Sequential mutation of an 88-residue minibinder against a phosphotyrosine protein phosphatase I domain-containing protein from Hyphomicrobiales

The target was the phosphotyrosine protein phosphatase I domain-containing protein from Hyphomicrobiales, possibly one domain of it.
Target sequence: MTLAGRPSILFLCRDNSGLSLMAEAIAIARHGPVRAFSAAVAETAPVDLAAVESLHQAGIPADGLSSKPAELFGLTGAPRIDVVVAMVDEAHQALVRLAWNRTARVEHWTFDDVSRLGDVHGRRLAYRRLLPRLKAAVRAVADRAAGLPVAA
Starting binder sequence: MIEFLKKLLASLVKNAGGGRDPKPAAEKMMRFIRDSDISEKDLKEFAESVRKALAESSDGDGLDDRTRRILKQLLRALREYLEDKRKR

Predicted starting complex, target first:
Amino acid sequence: MTLAGRPSILFLCRDNSGLSLMAEAIAIARHGPVRAFSAAVAETAPVDLAAVESLHQAGIPADGLSSKPAELFGLTGAPRIDVVVAMVDEAHQALVRLAWNRTARVEHWTFDDVSRLGDVHGRRLAYRRLLPRLKAAVRAVADRAAGLPVAA
Amino acid sequence: MIEFLKKLLASLVKNAGGGRDPKPAAEKMMRFIRDSDISEKDLKEFAESVRKALAESSDGDGLDDRTRRILKQLLRALREYLEDKRKR
Repeated sequence: MTLAGRPSILFLCRDNSGLSLMAEAIAIARHGPVRAFSAAVAETAPVDLAAVESLHQAGIPADGLSSKPAELFGLTGAPRIDVVVAMVDEAHQALVRLAWNRTARVEHWTFDDVSRLGDVHGRRLAYRRLLPRLKAAVRAVADRAAGLPVAA
Repeated sequence: MIEFLKKLLASLVKNAGGGRDPKPAAEKMMRFIRDSDISEKDLKEFAESVRKALAESSDGDGLDDRTRRILKQLLRALREYLEDKRKR
């Protein structure tokens, strides 16, 4: 285990409008040793208010969340990423096809892609329903990145 | 680093919606900067790049009004952040 620097986690979903923003916010709210970021593997979409509402209802700060493309993290000067989390199957498939050249460890999660639901009430329900599982998953990956025991 | 930060800002402006208020985009940029542990040296270089862009726009019409307002807010916030960082 190294005590130098903070490990960085990049959460990826399709358009960075919901799931990956929520994961970022959860990780930041833990105030743990990790840095957290999020991005889209496809065209970005504006932040989904349904996701922001879910975070607020759970007491998780959502101020300043932004949608951004994953390609930014391949640029010179970008924050170094130690762990990439592909939160949905589409994000993982995109990483494989996009000639992923970073040395980051990749985790593949299988959340339903809530951003594909056209109905705002459906998205609100879906985000509320998945939030406990998401919080647990974010805690586990953050602990693994920081070198902390996950099962202990 | 300057290229990364410029492209990040462009993305944030694109996704900030059509509002005229420059503060949300500038604050989103500052949140990213605070969370990223970007060096003071790199931030000073970025702030100087922003200052030069604003100076060039005042001599001509190179930037639209919204972008100019966002850059002004961002420059103010960067200078405050850099001053606070020195006092630690």
All structures and all changes in binding described here were computed; none was measured.

The first mutant combined K7I in helix 1, D35L in helix 2 and S36P in the loop that follows. The way I see it, K7I/D35L/S36P was a predicted loss for binding. Neither the parent nor the mutant was placed on the target with confidence, so no contact can account for the result. Two charged side chains had become greasy ones, and proline had removed a backbone hydrogen-bonding group, but which change mattered was not resolved. The parent was kept.

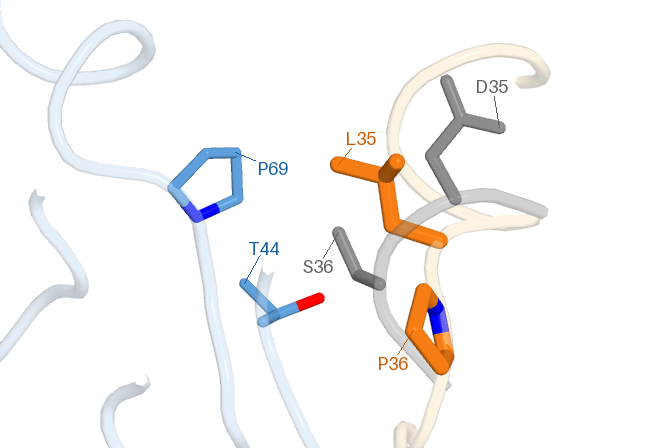
Close-up of D35L and S36P near target residues T44 and P69, with the old side chains gray, the new ones orange and the target's residues blue. Dashes in these pictures mark polar contacts in a single prediction; a bond that most other predictions lack is treated as absent in the text.

The second mutant carried L8F, in helix 1. In the presence of L8F, predicted binding to the target appeared diminished. The mutation exchanged a branched aliphatic side chain for a larger, flat aromatic one. The binder again had no reliable placement before or after, so the contacts offered no explanation, and L8 stayed.

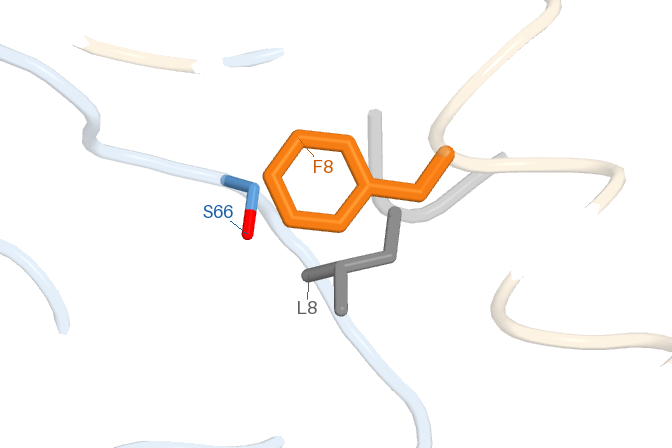
Close-up of L8F near target residue S66, with the old binder laid onto the new pose.

The third mutant carried D37R, in the loop after helix 2. For the binder carrying D37R, the predicted association with the target was disfavored relative to the parent. A negative side chain had become a long positive one. Reversed charge may have been the problem, but without a trustworthy position for either binder that remained a guess. D37 was retained.

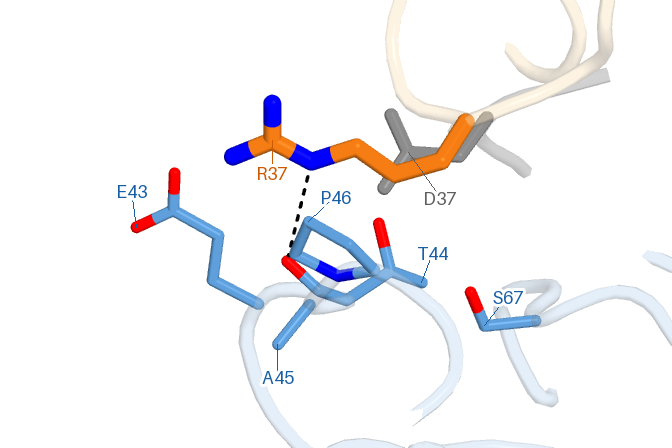
Close-up of D37R near target residues E43, T44, A45, P46 and S67, with the old binder laid onto the new pose.

The fourth mutant, F4N, was evaluated next, at a position near the start of helix 1. This binder was predicted to bind more weakly than the parent. Asparagine is small and polar where phenylalanine is large, aromatic and water-avoiding, so a loss of greasy surface is a plausible cause. The models did not show which target residues were involved, and F4 was kept.

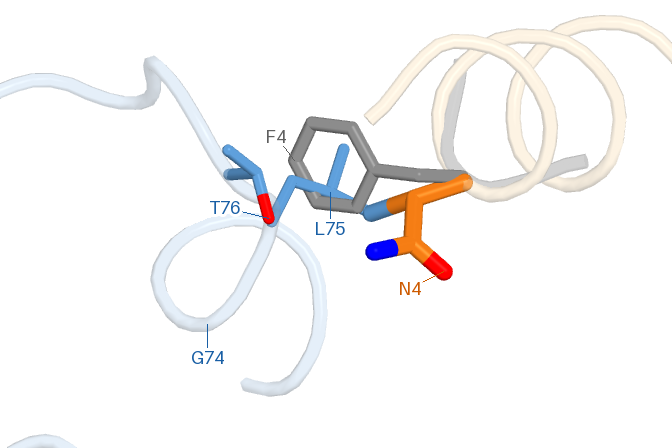
Close-up of F4N near target residues G74, L75 and T76, with the old binder laid onto the new pose.

The fifth mutant combined D21R, in the loop before helix 2, with D35N, near the end of helix 2. The way I see it, D21R/D35N was a large predicted gain for binding. The binder now had a confident placement, in which N35 packed against I28 of the target. R21 made no lasting contact. Removing the negative charge at 35 may have made it easier to sit beside a greasy isoleucine, but the two mutations were not separated. Both were carried forward in the new parent.

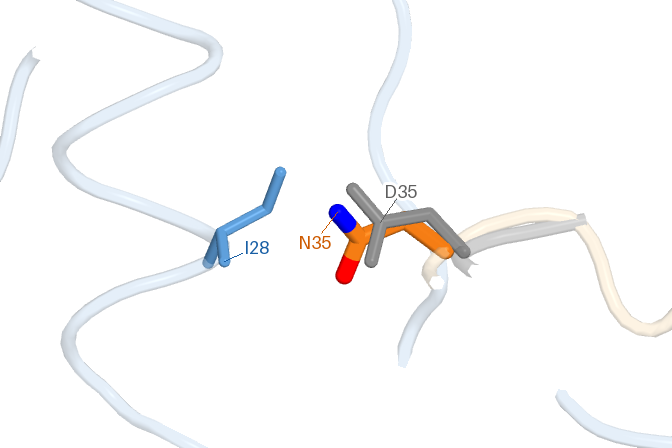
Close-up of D35N near target residue I28.

The sixth mutant combined F4V and D37R. In the presence of F4V/D37R, predicted binding to the target appeared greatly diminished. In the parent, F4 packed against L72, G77, A78 and P79 of the target, while D37 formed a salt bridge with the target's R6 and lay against its R35. In the mutant, neither position had a dependable contact. Valine offers less surface than phenylalanine, and an arginine at 37 would face positive charges, so either mutation could have contributed. The parent was unchanged.

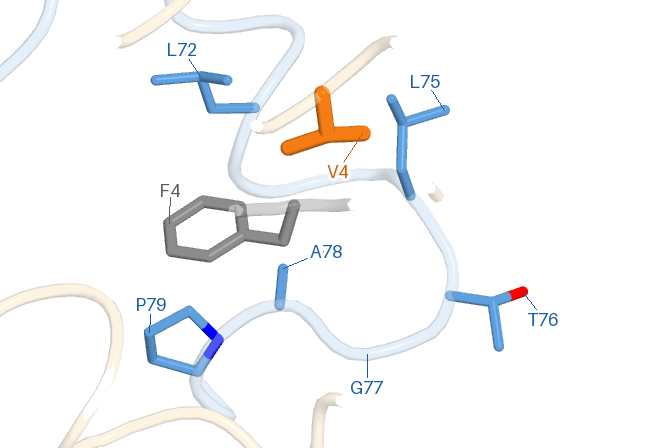
Close-up of F4V near target residues L72, L75, T76, G77, A78 and P79.

The seventh mutant combined F4Y and N35L. For the binder carrying F4Y/N35L, the predicted association with the target was strongly disfavored relative to the parent. The contacts of F4 with L72, G77, A78 and P79, and of N35 with I28, were no longer reliably modelled. Tyrosine keeps the aromatic ring but adds a polar hydroxyl, which may suit this greasy patch poorly. Leucine should in principle tolerate I28, so the contacts did not explain any harm from N35L. Neither mutation was kept.

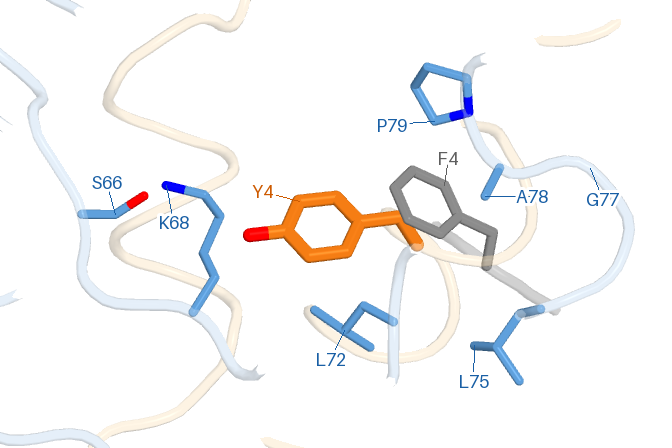
Close-up of F4Y near target residues S66, K68, L72, L75, G77, A78 and P79, with the variant laid onto the earlier design's pose.

The eighth mutant, K28H/R31Q/D37R, was evaluated with two changes in helix 2 and one in the loop beyond it. This binder was predicted to bind far more weakly than the parent. R31 had paired with the target's E24 through a salt bridge, hydrogen-bonded to the backbone of D63 and packed on G64 and L65. Q31 instead lay on I28 and bonded to the backbone of A36. H28 gained hydrogen bonds to E24 and to the backbone of G64, but R37 now sat near the target's R80, positive beside positive. The whole binder also shifted, losing the contact of N35 with I28. Lost charge pairing is a likely contributor, though the three mutations cannot be ranked. The parent remained in place.

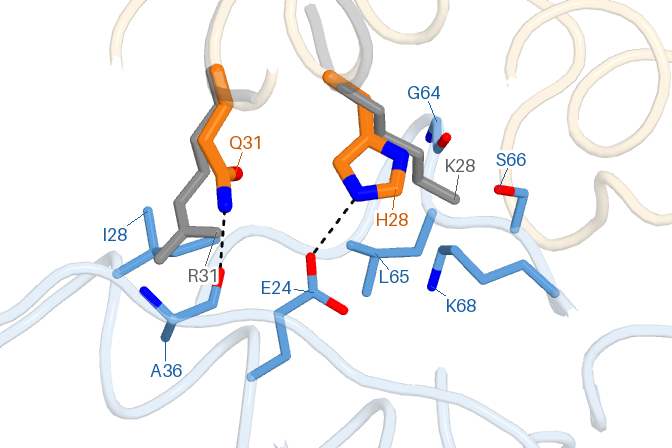
Close-up of K28H and R31Q near target residues E24, I28, A36, G64, L65, S66 and K68, with the old binder laid onto the new pose.

The ninth mutant combined S11Y in helix 1 with E27N and K28A in helix 2. The way I see it, S11Y/E27N/K28A was a predicted gain for binding. S11 had only grazed P69 of the target; Y11 hydrogen-bonded to T44 and packed on T44, K68 and P69. N27 stayed at the margin, near D63 and G64, and A28 made lighter contact with G64 and S66 than K28 had. The larger aromatic side chain at 11 is the clearest candidate for the gain, but it was not tested alone. All three mutations entered the new parent.

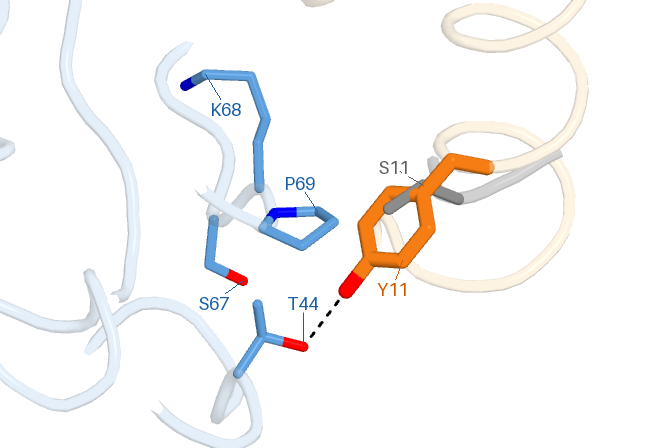
Close-up of S11Y near target residues T44, S67, K68 and P69.

The tenth mutant carried F32I, in helix 2. In the presence of F32I, predicted binding to the target appeared enhanced. F32 had packed on F37, F73 and P79 of the target; I32 kept F37, gave up the other two and reached K68. Elsewhere, the binder's F4 moved from L75 onto F73 and formed a backbone-to-backbone hydrogen bond with T76. The smaller isoleucine may have made room for F4 to settle. As the only change, F32I accounts for the gain, and it was carried forward.

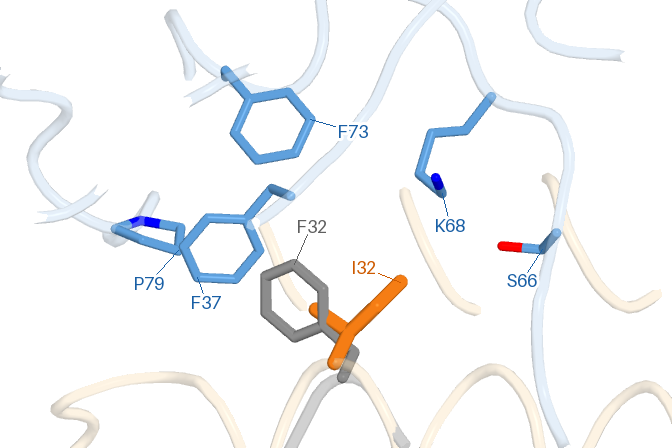
Close-up of F32I near target residues F37, S66, K68, F73 and P79.

The eleventh mutant combined E3Q, I32R and S36T. For the binder carrying E3Q/I32R/S36T, the predicted association with the target was strongly disfavored relative to the parent. E3 had packed on L75, I32 on F37 and K68, and S36 had lightly touched R35, F37 and P79. None of these contacts was modelled with confidence afterwards. The I32R mutation replaced a greasy side chain with a positive one near the target's K68, which plausibly did harm, but the other two mutations cannot be excused. The parent stood.

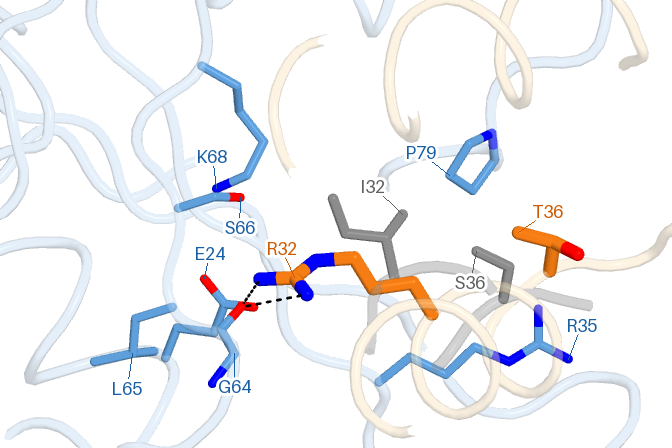
Close-up of I32R and S36T near target residues E24, R35, G64, L65, S66, K68 and P79.

The twelfth mutant, Y11S/A28Q/N35D, was evaluated against the same parent. This binder was predicted to bind far more weakly than the parent. Y11 had hydrogen-bonded to T44 and packed on K68 and P69; S11 kept only a hydrogen bond to the backbone of S67. Q28 gained a hydrogen bond to E24 and contact with G64. D35 left I28, kept F37, and approached R35 through packing and a backbone hydrogen bond. F4 also lost F73, and R31 lost L65. The missing aromatic surface at 11 is a reasonable explanation, though not an isolated one. None of the three was adopted.

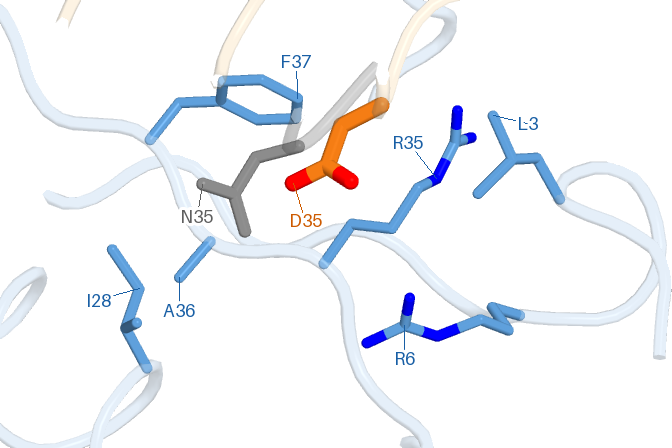
Close-up of N35D near target residues L3, R6, I28, R35, A36 and F37.

The thirteenth mutant combined I2N at the binder's N-terminal end, P24S at the start of helix 2 and K72E in helix 4. The way I see it, I2N/P24S/K72E was a predicted gain for binding. I2 had only skimmed T76 of the target, whereas the side chain of N2 hydrogen-bonded to the backbone of G77 and packed on that residue. Positions 24 and 72 had no lasting target contact before or after. A polar amide probably suits an exposed stretch of backbone better than an aliphatic side chain does, although the trio was tested only together. All three were carried forward.

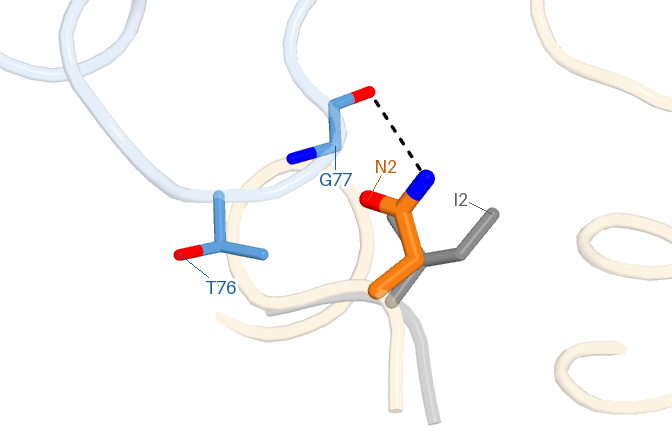
Close-up of I2N near target residues T76 and G77.

The fourteenth mutant carried D37E. In the presence of D37E, predicted binding to the target appeared diminished. D37 had lightly touched R35, P79 and R80; E37 packed on G77 and formed a backbone-to-backbone hydrogen bond with it. However, N2 lost its own contacts with G77 and bonded to the backbone of T76 instead, while E3 lost its backbone bond with T76. The longer side chain kept the charge but may have disturbed this neighboring arrangement. D37 was retained.

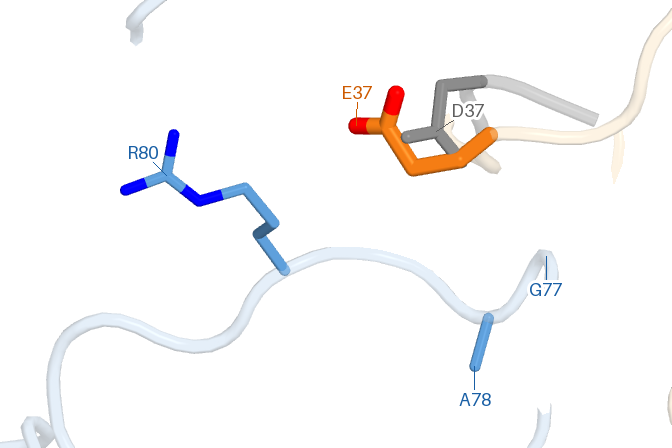
Close-up of D37E near target residues G77, A78 and R80, with the old binder laid onto the new pose.

The fifteenth mutant paired A28S with D37E. For the binder carrying A28S/D37E, the predicted association with the target was disfavored relative to the parent. S28 gained a side-chain hydrogen bond to the backbone of G64, but the rearrangement around G77 and T76 was the same as with D37E alone. The extra polar contact was therefore not enough to bring the mutant level with the parent, which was kept.

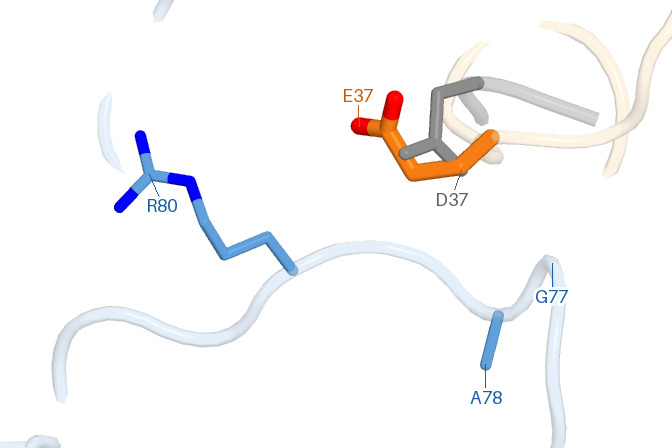
Close-up of D37E, in the mutant that also carried A28S, near target residues G77, A78 and R80, with the old binder laid onto the new pose.

The sixteenth mutant, K7Y/R31Q/S36D, was evaluated next. This binder was predicted to bind more weakly than the parent. Y7 packed on L75, just as K7 had. D36 gained a salt bridge with the target's R35 and still packed on F37 and P79, but the backbone hydrogen bond from S36 to R35 was gone. Q31 kept a hydrogen bond to E24 without the salt bridge, and lost its contacts with D63 and L65. Giving up the positive charge opposite E24 may have outweighed the new charge pair at 36. The parent was unchanged.

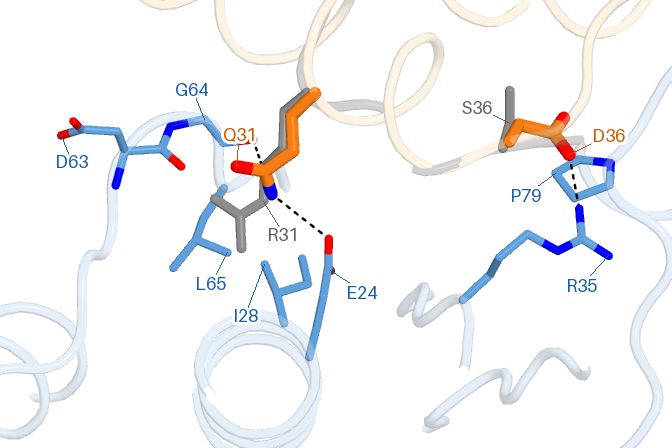
Close-up of R31Q and S36D near target residues E24, I28, R35, D63, G64, L65 and P79.

The seventeenth mutant carried G18P, in the loop between helices 1 and 2. The way I see it, G18P was a predicted non-event for binding. Neither residue made a lasting contact with the target. D37 gained packing on R35 while S36 lost its backbone hydrogen bond to the same residue, a small exchange consistent with little net change. G18 was kept.

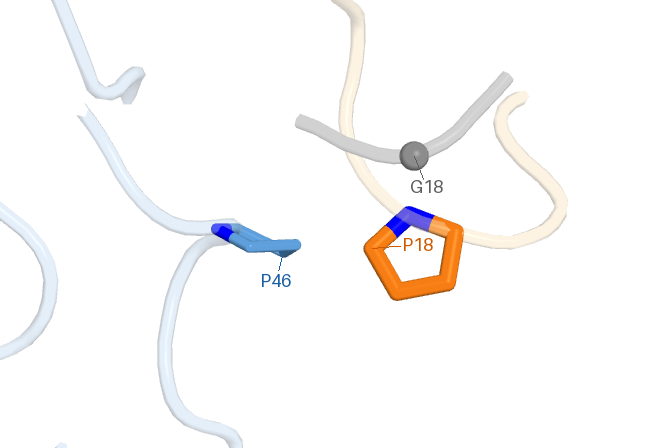
Close-up of G18P near target residue P46.

The best predicted binder was therefore the thirteenth mutant, which carried I2N, S11Y, D21R, P24S, E27N, K28A, F32I, D35N and K72E relative to the start. Its predicted binding was far better than that of the starting design.
Final binder sequence: MNEFLKKLLAYLVKNAGGGRRPKSAANAMMRIIRNSDISEKDLKEFAESVRKALAESSDGDGLDDRTRRILEQLLRALREYLEDKRKR

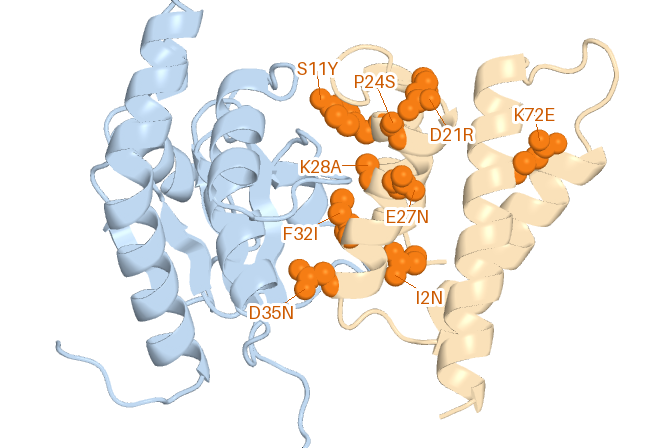
The whole final complex, with the target pale blue, the binder pale orange and the side chains that differ from the start shown as orange spheres.

Taken together, the predictions favor a binder that presents greasy surface to L72, F73, A78 and P79 of this target. F4 filled that role, and asparagine, valine and tyrosine there all accompanied losses, though only asparagine was tested alone. At 32, a medium-sized aliphatic side chain beside F37 and K68 was favored over phenylalanine, and arginine appeared in a heavy loss. At 11, tyrosine reaching T44, K68 and P69 was favored over serine in both directions of exchange, each time with other mutations present.

Polar groups were favored where they had a definite partner. R31 paired with E24 and bonded to the backbone of D63, and both mutants with glutamine there lost predicted binding. N2 met the backbone of G77. N35 packed on I28 and R35 and bonded to the backbone of A36; aspartate and leucine there fared poorly, always in company. S36 offered a backbone hydrogen bond to R35, and none of its replacements appeared in a successful mutant. Position 28 tolerated a small alanine, and added hydrogen bonds there never coincided with a gain.

The predictions advise against positive charge at 37, close to R6, R35 and R80, and against lengthening D37 to glutamate. They also caution against counting contacts alone: several mutants gained a hydrogen bond or salt bridge yet were predicted to bind less well, because other contacts were lost or for reasons the models did not reveal.